The target is PqqD, the coenzyme PQQ synthesis protein D, from Amycolatopsis.

Target sequence: MRLIRRGRTAPMSVVPGRGVRVTRVDDGYTLIDARGRVLHLNITAAVMLDALVVGGLDGAVSATRERFGVGEDTARADAARLLRDLLDRKVVRWA

Starting binder, an 84-residue minibinder: NNEEYGERIAVVGNPEELIEFLKEAKEEEERKPGPVSFNAVAAISIARVYLEELPGLFTEEQRKLIKEILEKLEKLVEAKRAAQ

Here is the predicted structure of the unmutated complex.
């Protein structure tokens, strides 16, 4: 993490939360979080999570548009909602 | 496409919640004639992970009940997928 130069033009990115284990399954991801809860993400959420990790919100928007054929406003709202949910559940954290 | 933006995340925190989720998912799948629901897929995936990765959390009675419901739900899902 760069402690001095946060928030310039570089996109904000996320990494998997501490102690989160991810298992690929046929229909998405199944995760064990640090609190011992087990989550299932469907294929749509799994694709978006991968894209959030690689390219932040902008990456997730692009992946959502490409895979699901939706407009940018719809993709951005959906990606932002998923990101907030994943952050709230500590599935991901800010890098 | 509404299915792409519908239910995306399911969460279970303990064996009692898992049993309840499996029962509810099975009842929903028995009631609905259409395609396999998100909840059925999620309940199966979560139950398998609990049994494989977290087996020490269950009493013997809970383990047997979870396996019984899981098997019934898996058969229902398999039958629905074969009918498509």
């Amino acid at each position: 993490m760069r402690l001095i130069r946060r928030g310039r033009t570089a996109p904000m990115s996320v990494v998997p939360g501490r102690g989160v284990r991810v298992t690929r399954v046929d229909d998405g991801y199944t995760l064990i979080d640090a609190r011992g809860r087990v989550l299932h993400l469907n294929i749509t959420a799994a694709v978006m999570l991968d894209a959030l990790v690689v390219g932040g919100l902008d990456g997730a928007v692009s992946a959502t548009r490409e895979r699901f054929g939706v407009g940018e406003d719809t993709a951005r709202a959906d990606a932002a909602r998923l990101l907030r949910d994943l952050l709230d559940r500590k599935v991901v954290r800010w890098a | 496409n509404n299915e792409e933006y519908g239910e995306r995340i399911a969460v279970v925190g303990n064996p009692e919640e898992l049993i309840e989720f499996l029962k509810e998912a099975k009842e929903e799948e028995e009631r609905k004639p259409g395609p396999v629901s998100f909840n059925a897929v999620a309940a199966i995936s979560i139950a398998r992970v609990y049994l494989e990765e977290l087996p020490g959390l269950f009493t013997e009675e809970q383990r047997k009940l979870i396996k019984e419901i899981l098997e019934k739900l898996e058969k229902l899902v398999e039958a629905k997928r074969a009918a498509q």

The structures described here are computed models, and whether each change helps or hurts binding is likewise a computer prediction that no experiment has tested.

## V41I

The first candidate changes V41 of the binder to isoleucine, and predicted affinity is about level with the parent, here the starting design. V41 sits on helix 2, where it packs against the target's D27. I41 makes the same contact. The change adds one carbon to a side chain that is already nonpolar, and the larger group finds no new partner on the target. That probably explains why so little moves. The parent stays as it was.

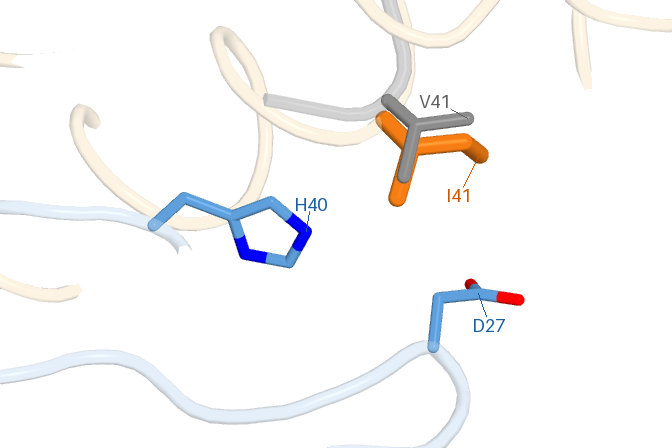
Close-up of V41I, with the old side chain in gray, the new one in orange and the target's D27 and H40 in blue. Only one of the repeated predictions is pictured each time, with dashes for its possible hydrogen bonds; the text goes by what most predictions agree on, which may be fewer bonds.

## A10L

Changing A10 to leucine brings no clear predicted gain or loss. A10 lies on the binder's strand 1, and its backbone hydrogen-bonds to the backbone of the target's H40. L10 keeps that bond, but its bigger side chain picks up no target contact of its own.

The neighbors do shift. Y5 now packs on the target's M48 and hydrogen-bonds to D78, while R8 loses its salt bridge with D78. The backbone bond to N42 passes from E7 to G6. These gains and losses may roughly cancel. The parent is kept.

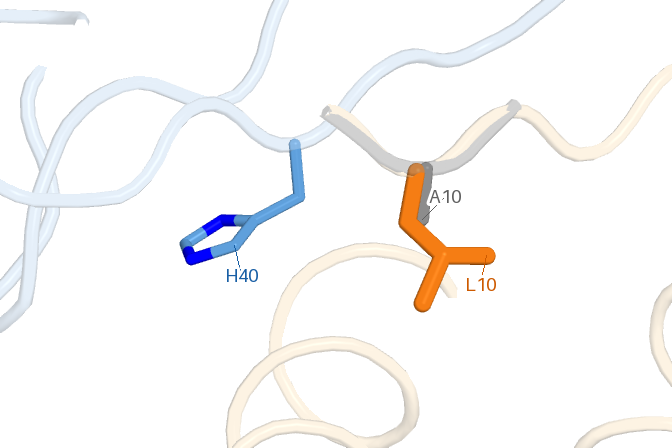
Close-up of A10L beside the target's H40.

## E4D

With E4 shortened to aspartate, computed binding stays where it was. E4 is in the binder's N-terminal loop, and its contact with the target is slight: it comes near T44, F68 and V70 without settling against any of them. D4 is just as loosely placed, now near N42 and T44. The charge is the same and the side chain is only one carbon shorter, so a weak contact has likely been swapped for another weak one. The parent does not change.

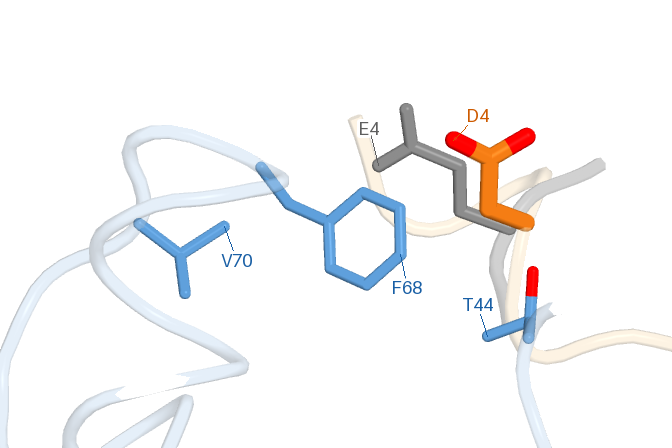
Close-up of E4D, with the target's T44, F68 and V70.

## E7K

This candidate replaces E7 with lysine, and it is a better predicted binder than the parent. E7 is a loop residue just ahead of strand 1. In the parent it touches the target only through its backbone, which hydrogen-bonds to N42.

K7 is not modelled with that bond, but it packs on the target's A45, D78, R81 and L82. Nearby, Y5 gains packing on M48 and a hydrogen bond to D78. One feature runs the other way, since K7 brings a positive charge close to the target's R81. The likeliest reading is that the new packing outweighs both the lost bond and this repulsion. E7K is carried forward and becomes the parent.

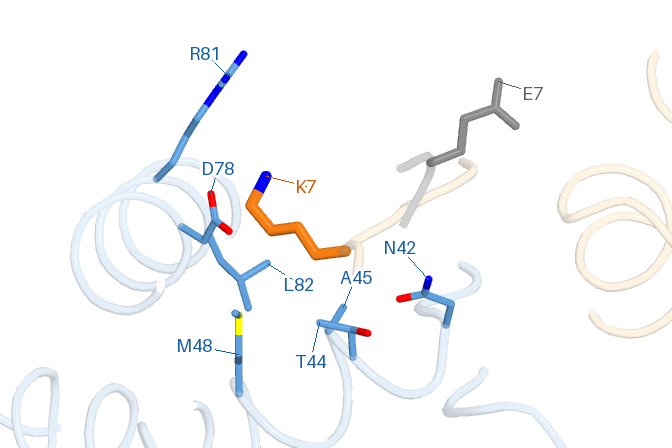
Close-up of E7K, the old binder laid onto the new pose, with the target's N42, T44, A45, M48, D78, R81 and L82.

## R81K

The change here is to the binder's own R81, on helix 3, not to the target residue of the same number. Made lysine, it leaves predicted affinity essentially unchanged. R81 forms a salt bridge with the target's D27. K81 has the same charge but holds no lasting contact with the target. Losing the salt bridge at no visible cost suggests that it contributes little to the predicted binding. The parent, with R81, remains.

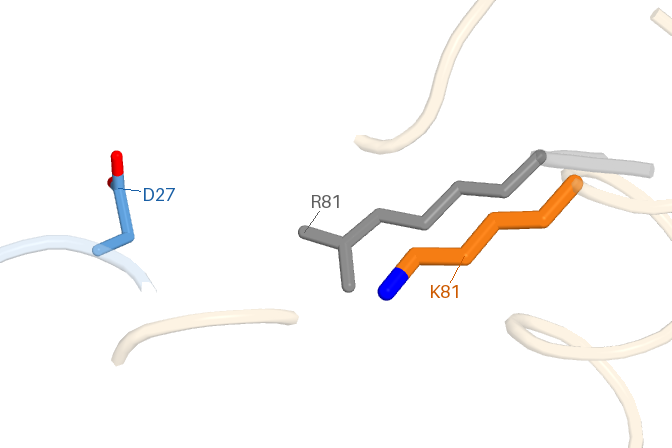
Close-up of R81K, with the target's D27.

## R81Y

Tyrosine at the same helix 3 position also comes out level with the parent. The salt bridge to D27 is gone again, and the aromatic ring finds no stable place on the target. Elsewhere, the binder's E53 now packs on the target's R21. Removing the positive charge altogether costs no more than keeping it did in R81K, which fits the idea of a salt bridge that matters little. The change is not kept.

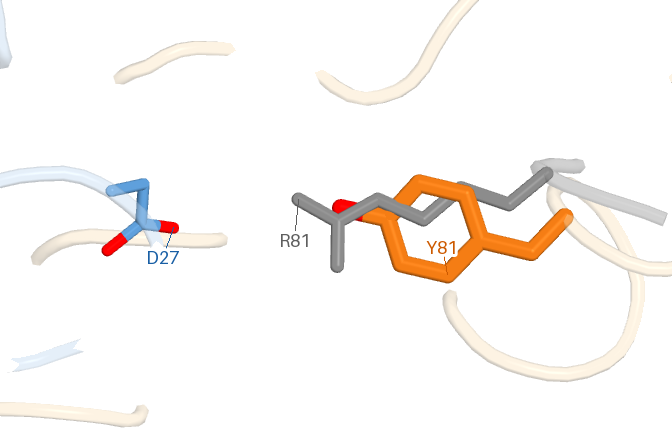
Close-up of R81Y, with the target's D27.

## R81Q

Glutamine, polar but uncharged, gives one more result too close to the parent to separate. Q81 makes no steady contact where R81 had paired with D27, and the binder's L54 loses its packing on the target's G36. Lysine, tyrosine and glutamine differ in charge, size and aromaticity, yet all three are predicted to do about as well as arginine. The position seems to lie at a tolerant edge of the interface. R81 stays in the parent.

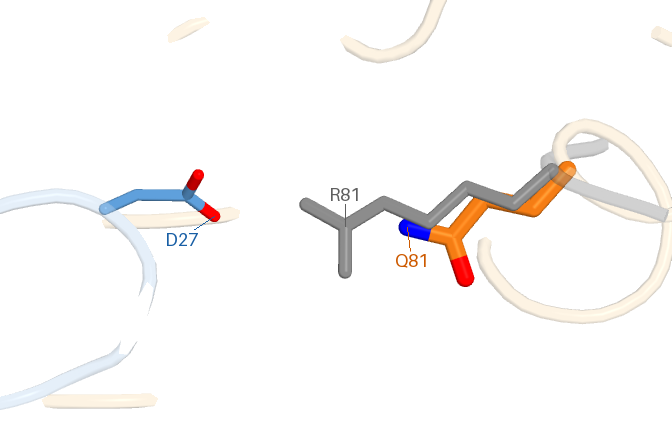
Close-up of R81Q, with the target's D27.

## Y50E

Replacing Y50 with glutamate causes a large predicted loss. Y50 is on helix 2, where its ring packs on the target's V38 and its side chain hydrogen-bonds to the backbone of G36. For E50 the model gives no reliable placement of the binder on the target, so there are no new contacts to compare. A plausible cause is that a charged side chain cannot replace an aromatic one against a nonpolar residue such as V38. The parent keeps Y50.

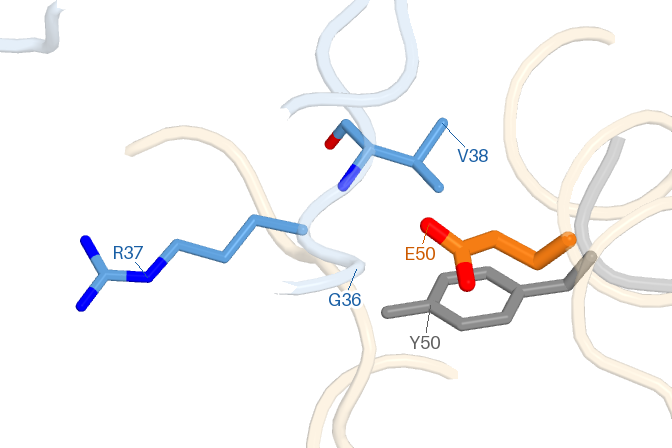
Close-up of Y50E, the variant laid onto the earlier design's pose, with the target's G36, R37 and V38.

## I46F

I46 becomes phenylalanine, and computed binding goes down sharply. This residue is near the middle of helix 2 and packs on the target's V38, L39 and H40. F46 is modelled against the same three residues, and the neighboring S45 even gains a hydrogen bond to T30.

The listed contacts therefore do not explain the drop. Phenylalanine is bulkier than isoleucine, and it may fit this spot poorly in a way that a tally of neighbors would miss, but that is only a guess. The change is dropped.

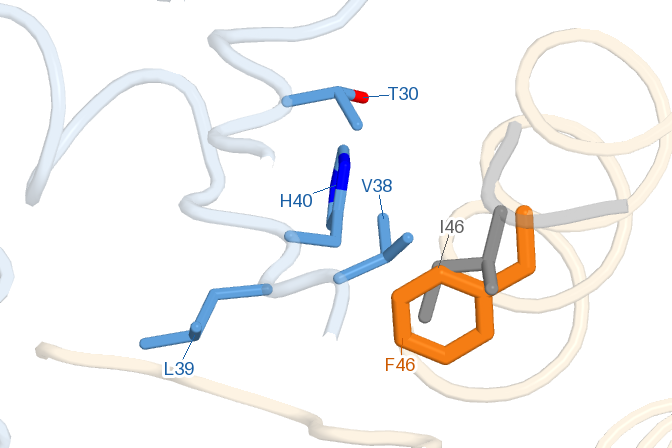
Close-up of I46F, with the target's T30, V38, L39 and H40.

## E3K

Reversing the charge at E3, from glutamate to lysine, makes no real difference to predicted affinity. E3 is in the N-terminal loop and forms a salt bridge with the target's R67. K3 cannot make that pair, since both residues are positive, and it has no steady contact in its place. As the loss goes unpunished, the salt bridge probably adds little to the predicted binding. The parent still has E3.

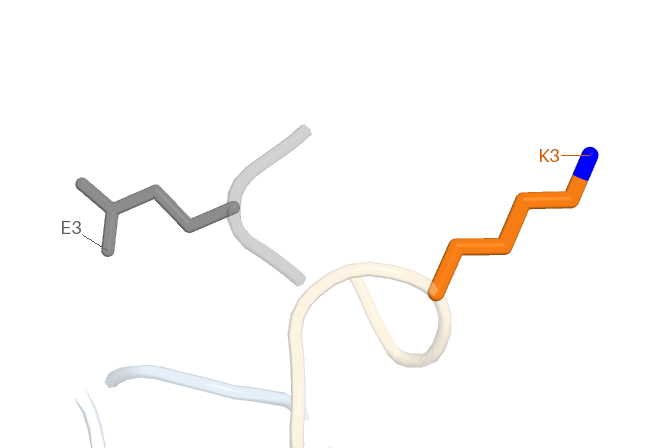
Close-up of E3K, the old binder laid onto the new pose, with no target residue close enough to be drawn.

## E3Y

Tyrosine at the same loop position brings a predicted gain over the parent. The salt bridge with R67 is given up, and Y3 instead packs on the target's T44, M48, T64, F68, V70 and D78, with a hydrogen bond to D78 as well.

Part of this replaces contacts that Y5 made, because Y5 no longer packs on T44, M48 or T64. Even so, a large aromatic side chain probably suits a patch that includes M48, F68 and V70 better than a charged one does. E3Y joins E7K in the new parent.

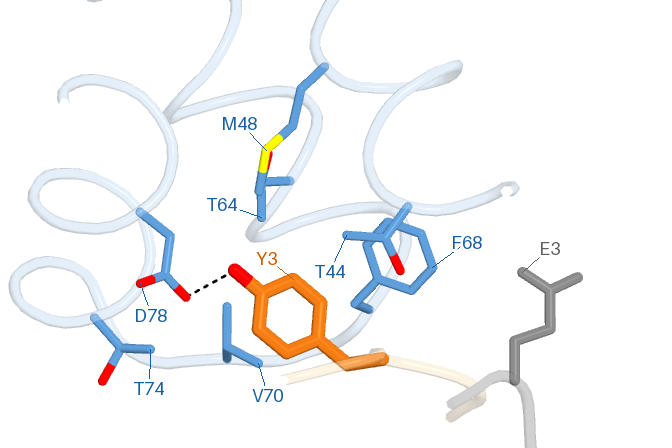
Close-up of E3Y, the old binder laid onto the new pose, with the target's T44, M48, T64, F68, V70, T74 and D78.

## Y3R

Arginine in place of Y3 makes a far poorer predicted binder than the parent. Of all the contacts Y3 makes, R3 keeps only the packing on F68. The loop around it loosens too: E4 loses its contact with N42 and its backbone hydrogen bond to T44, and R8 no longer packs on D78. Y5 does move onto D78, which does not make up the difference.

Arginine is long enough to reach across a surface, but it is charged and lacks the ring, which likely makes it a weak substitute on this largely nonpolar patch. Y3 is retained.

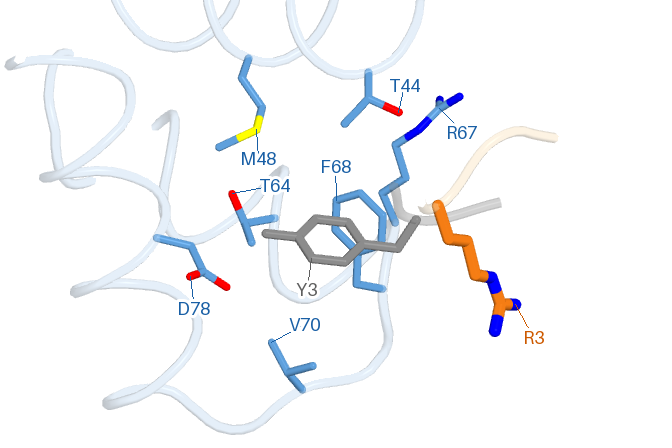
Close-up of Y3R, with the target's T44, M48, T64, R67, F68, V70 and D78.

## K7P

Proline at position 7 leaves computed binding about even with the parent. In this parent, K7 hydrogen-bonds to the target's N42 through its backbone. P7 loses that bond but packs on T44, A45, M48 and D78, while the backbones of G6 and R8 bond to N42 instead.

Against this, Y3 loses its packing on D78, and E4 loses its contacts with N42 and T44. The exchange looks balanced, which would account for the level result. K7 stays in the parent.

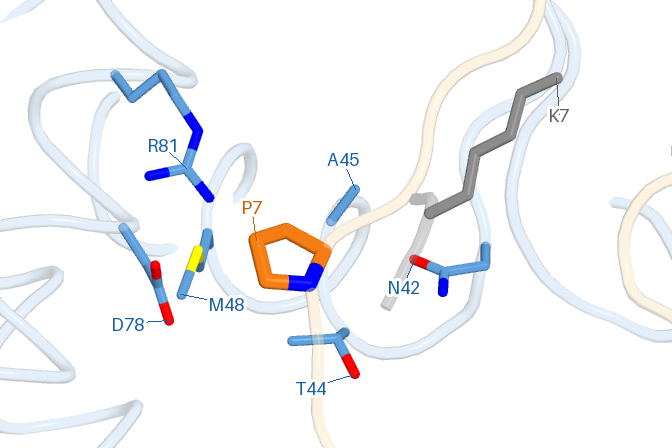
Close-up of K7P, the old binder laid onto the new pose, with the target's N42, T44, A45, M48, D78 and R81.

## N1V

Valine for N1, the binder's first residue, lowers predicted affinity plainly. N1 packs on the target's F68. V1 comes only loosely near F68 and R67, although a nonpolar side chain might have been expected to suit F68 well.

Farther away, on helix 2, R48 and V49 lose their packing on R24, and Y50 gains a hydrogen bond to the backbone of G36. The weaker hold on F68 may be part of the reason, but the contacts do not fully account for the loss. The parent goes on with N1.

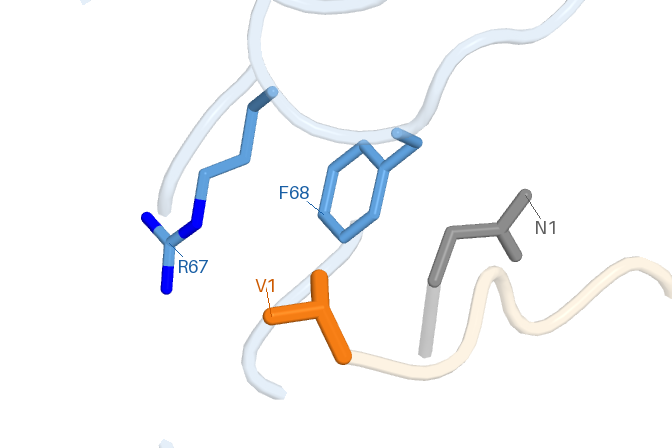
Close-up of N1V, with the target's R67 and F68.

## I46T

Threonine at position 46 of helix 2 gives another large predicted loss. I46 packs on V38, L39 and H40, whereas T46 reaches only V38. In the loop, E4 also loses its contact with N42, and R8 its packing on T44 and D78. Threonine is smaller and more polar than isoleucine, so it probably fills this nonpolar site less well. The parent holds on to I46.

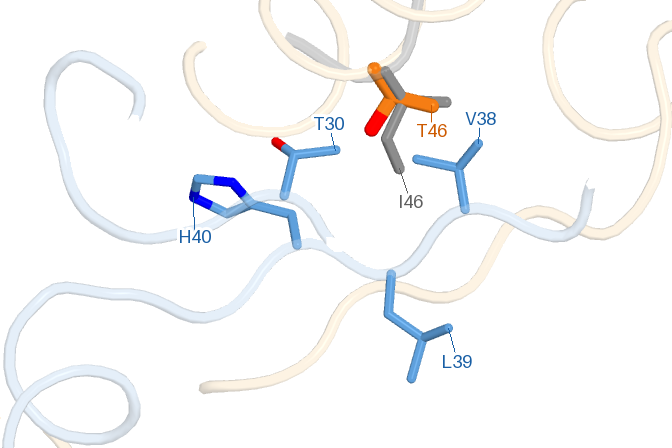
Close-up of I46T, with the target's T30, V38, L39 and H40.

## L54Y

Changing L54 to tyrosine gives a poorer predicted binder. L54 is in the loop after helix 2 and packs on the target's I32. Y54 lies near R21, I32, G36 and V38 but presses firmly on none of them. V11 also loses its contact with R89, and R48 its packing on R24. The larger, more polar side chain seems to trade one good nonpolar contact for several faint ones. L54 remains.

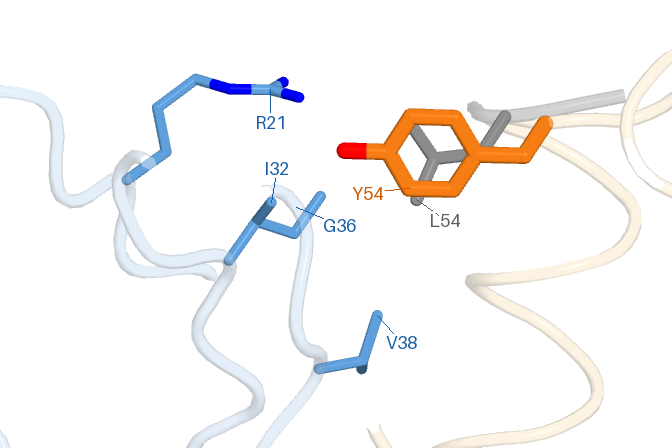
Close-up of L54Y, with the target's R21, I32, G36 and V38.

## The final design

The best design carries two changes from the start, E3Y and E7K, and its predicted affinity is much higher than that of the starting binder.

Final binder: NNYEYGKRIAVVGNPEELIEFLKEAKEEEERKPGPVSFNAVAAISIARVYLEELPGLFTEEQRKLIKEILEKLEKLVEAKRAAQ

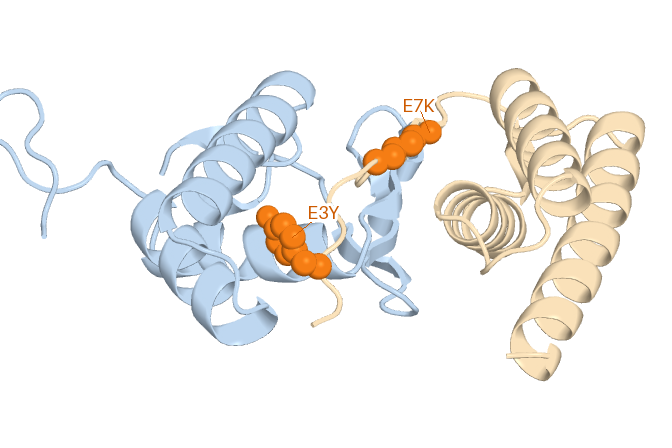
The whole final complex, with the target in pale blue, the binder in pale orange and the side chains that differ from the start as orange spheres.

## What PqqD wants from a binder

The predictions favor a large aromatic side chain at binder position 3, over the target's M48, F68 and V70 and within reach of D78. Tyrosine does better there than glutamate and far better than arginine, while lysine is no improvement on glutamate.

At position 7, lysine is favored over glutamate, and proline matches lysine. A positive charge is therefore not clearly what this spot needs, and packing near A45 and D78 may matter more.

Helix 2 carries much of the rest. Position 46, against V38, L39 and H40, favors isoleucine strongly over both the bulkier phenylalanine and the smaller, more polar threonine. Position 50 favors tyrosine over glutamate, so a negative charge next to V38 is best avoided. Just past the helix, position 54 favors leucine against I32. Asparagine is preferred to valine at position 1, for reasons that remain unclear.

Some positions look forgiving. Isoleucine does as well as valine at 41, aspartate as well as glutamate at 4, and leucine as well as alanine at 10, where the backbone bond to H40 survives. Salt bridges at the edge, from binder R81 to D27 and from E3 to R67, can be lost without a predicted penalty. The predictions favor spending effort on well-fitted packing before adding charge pairs at the rim.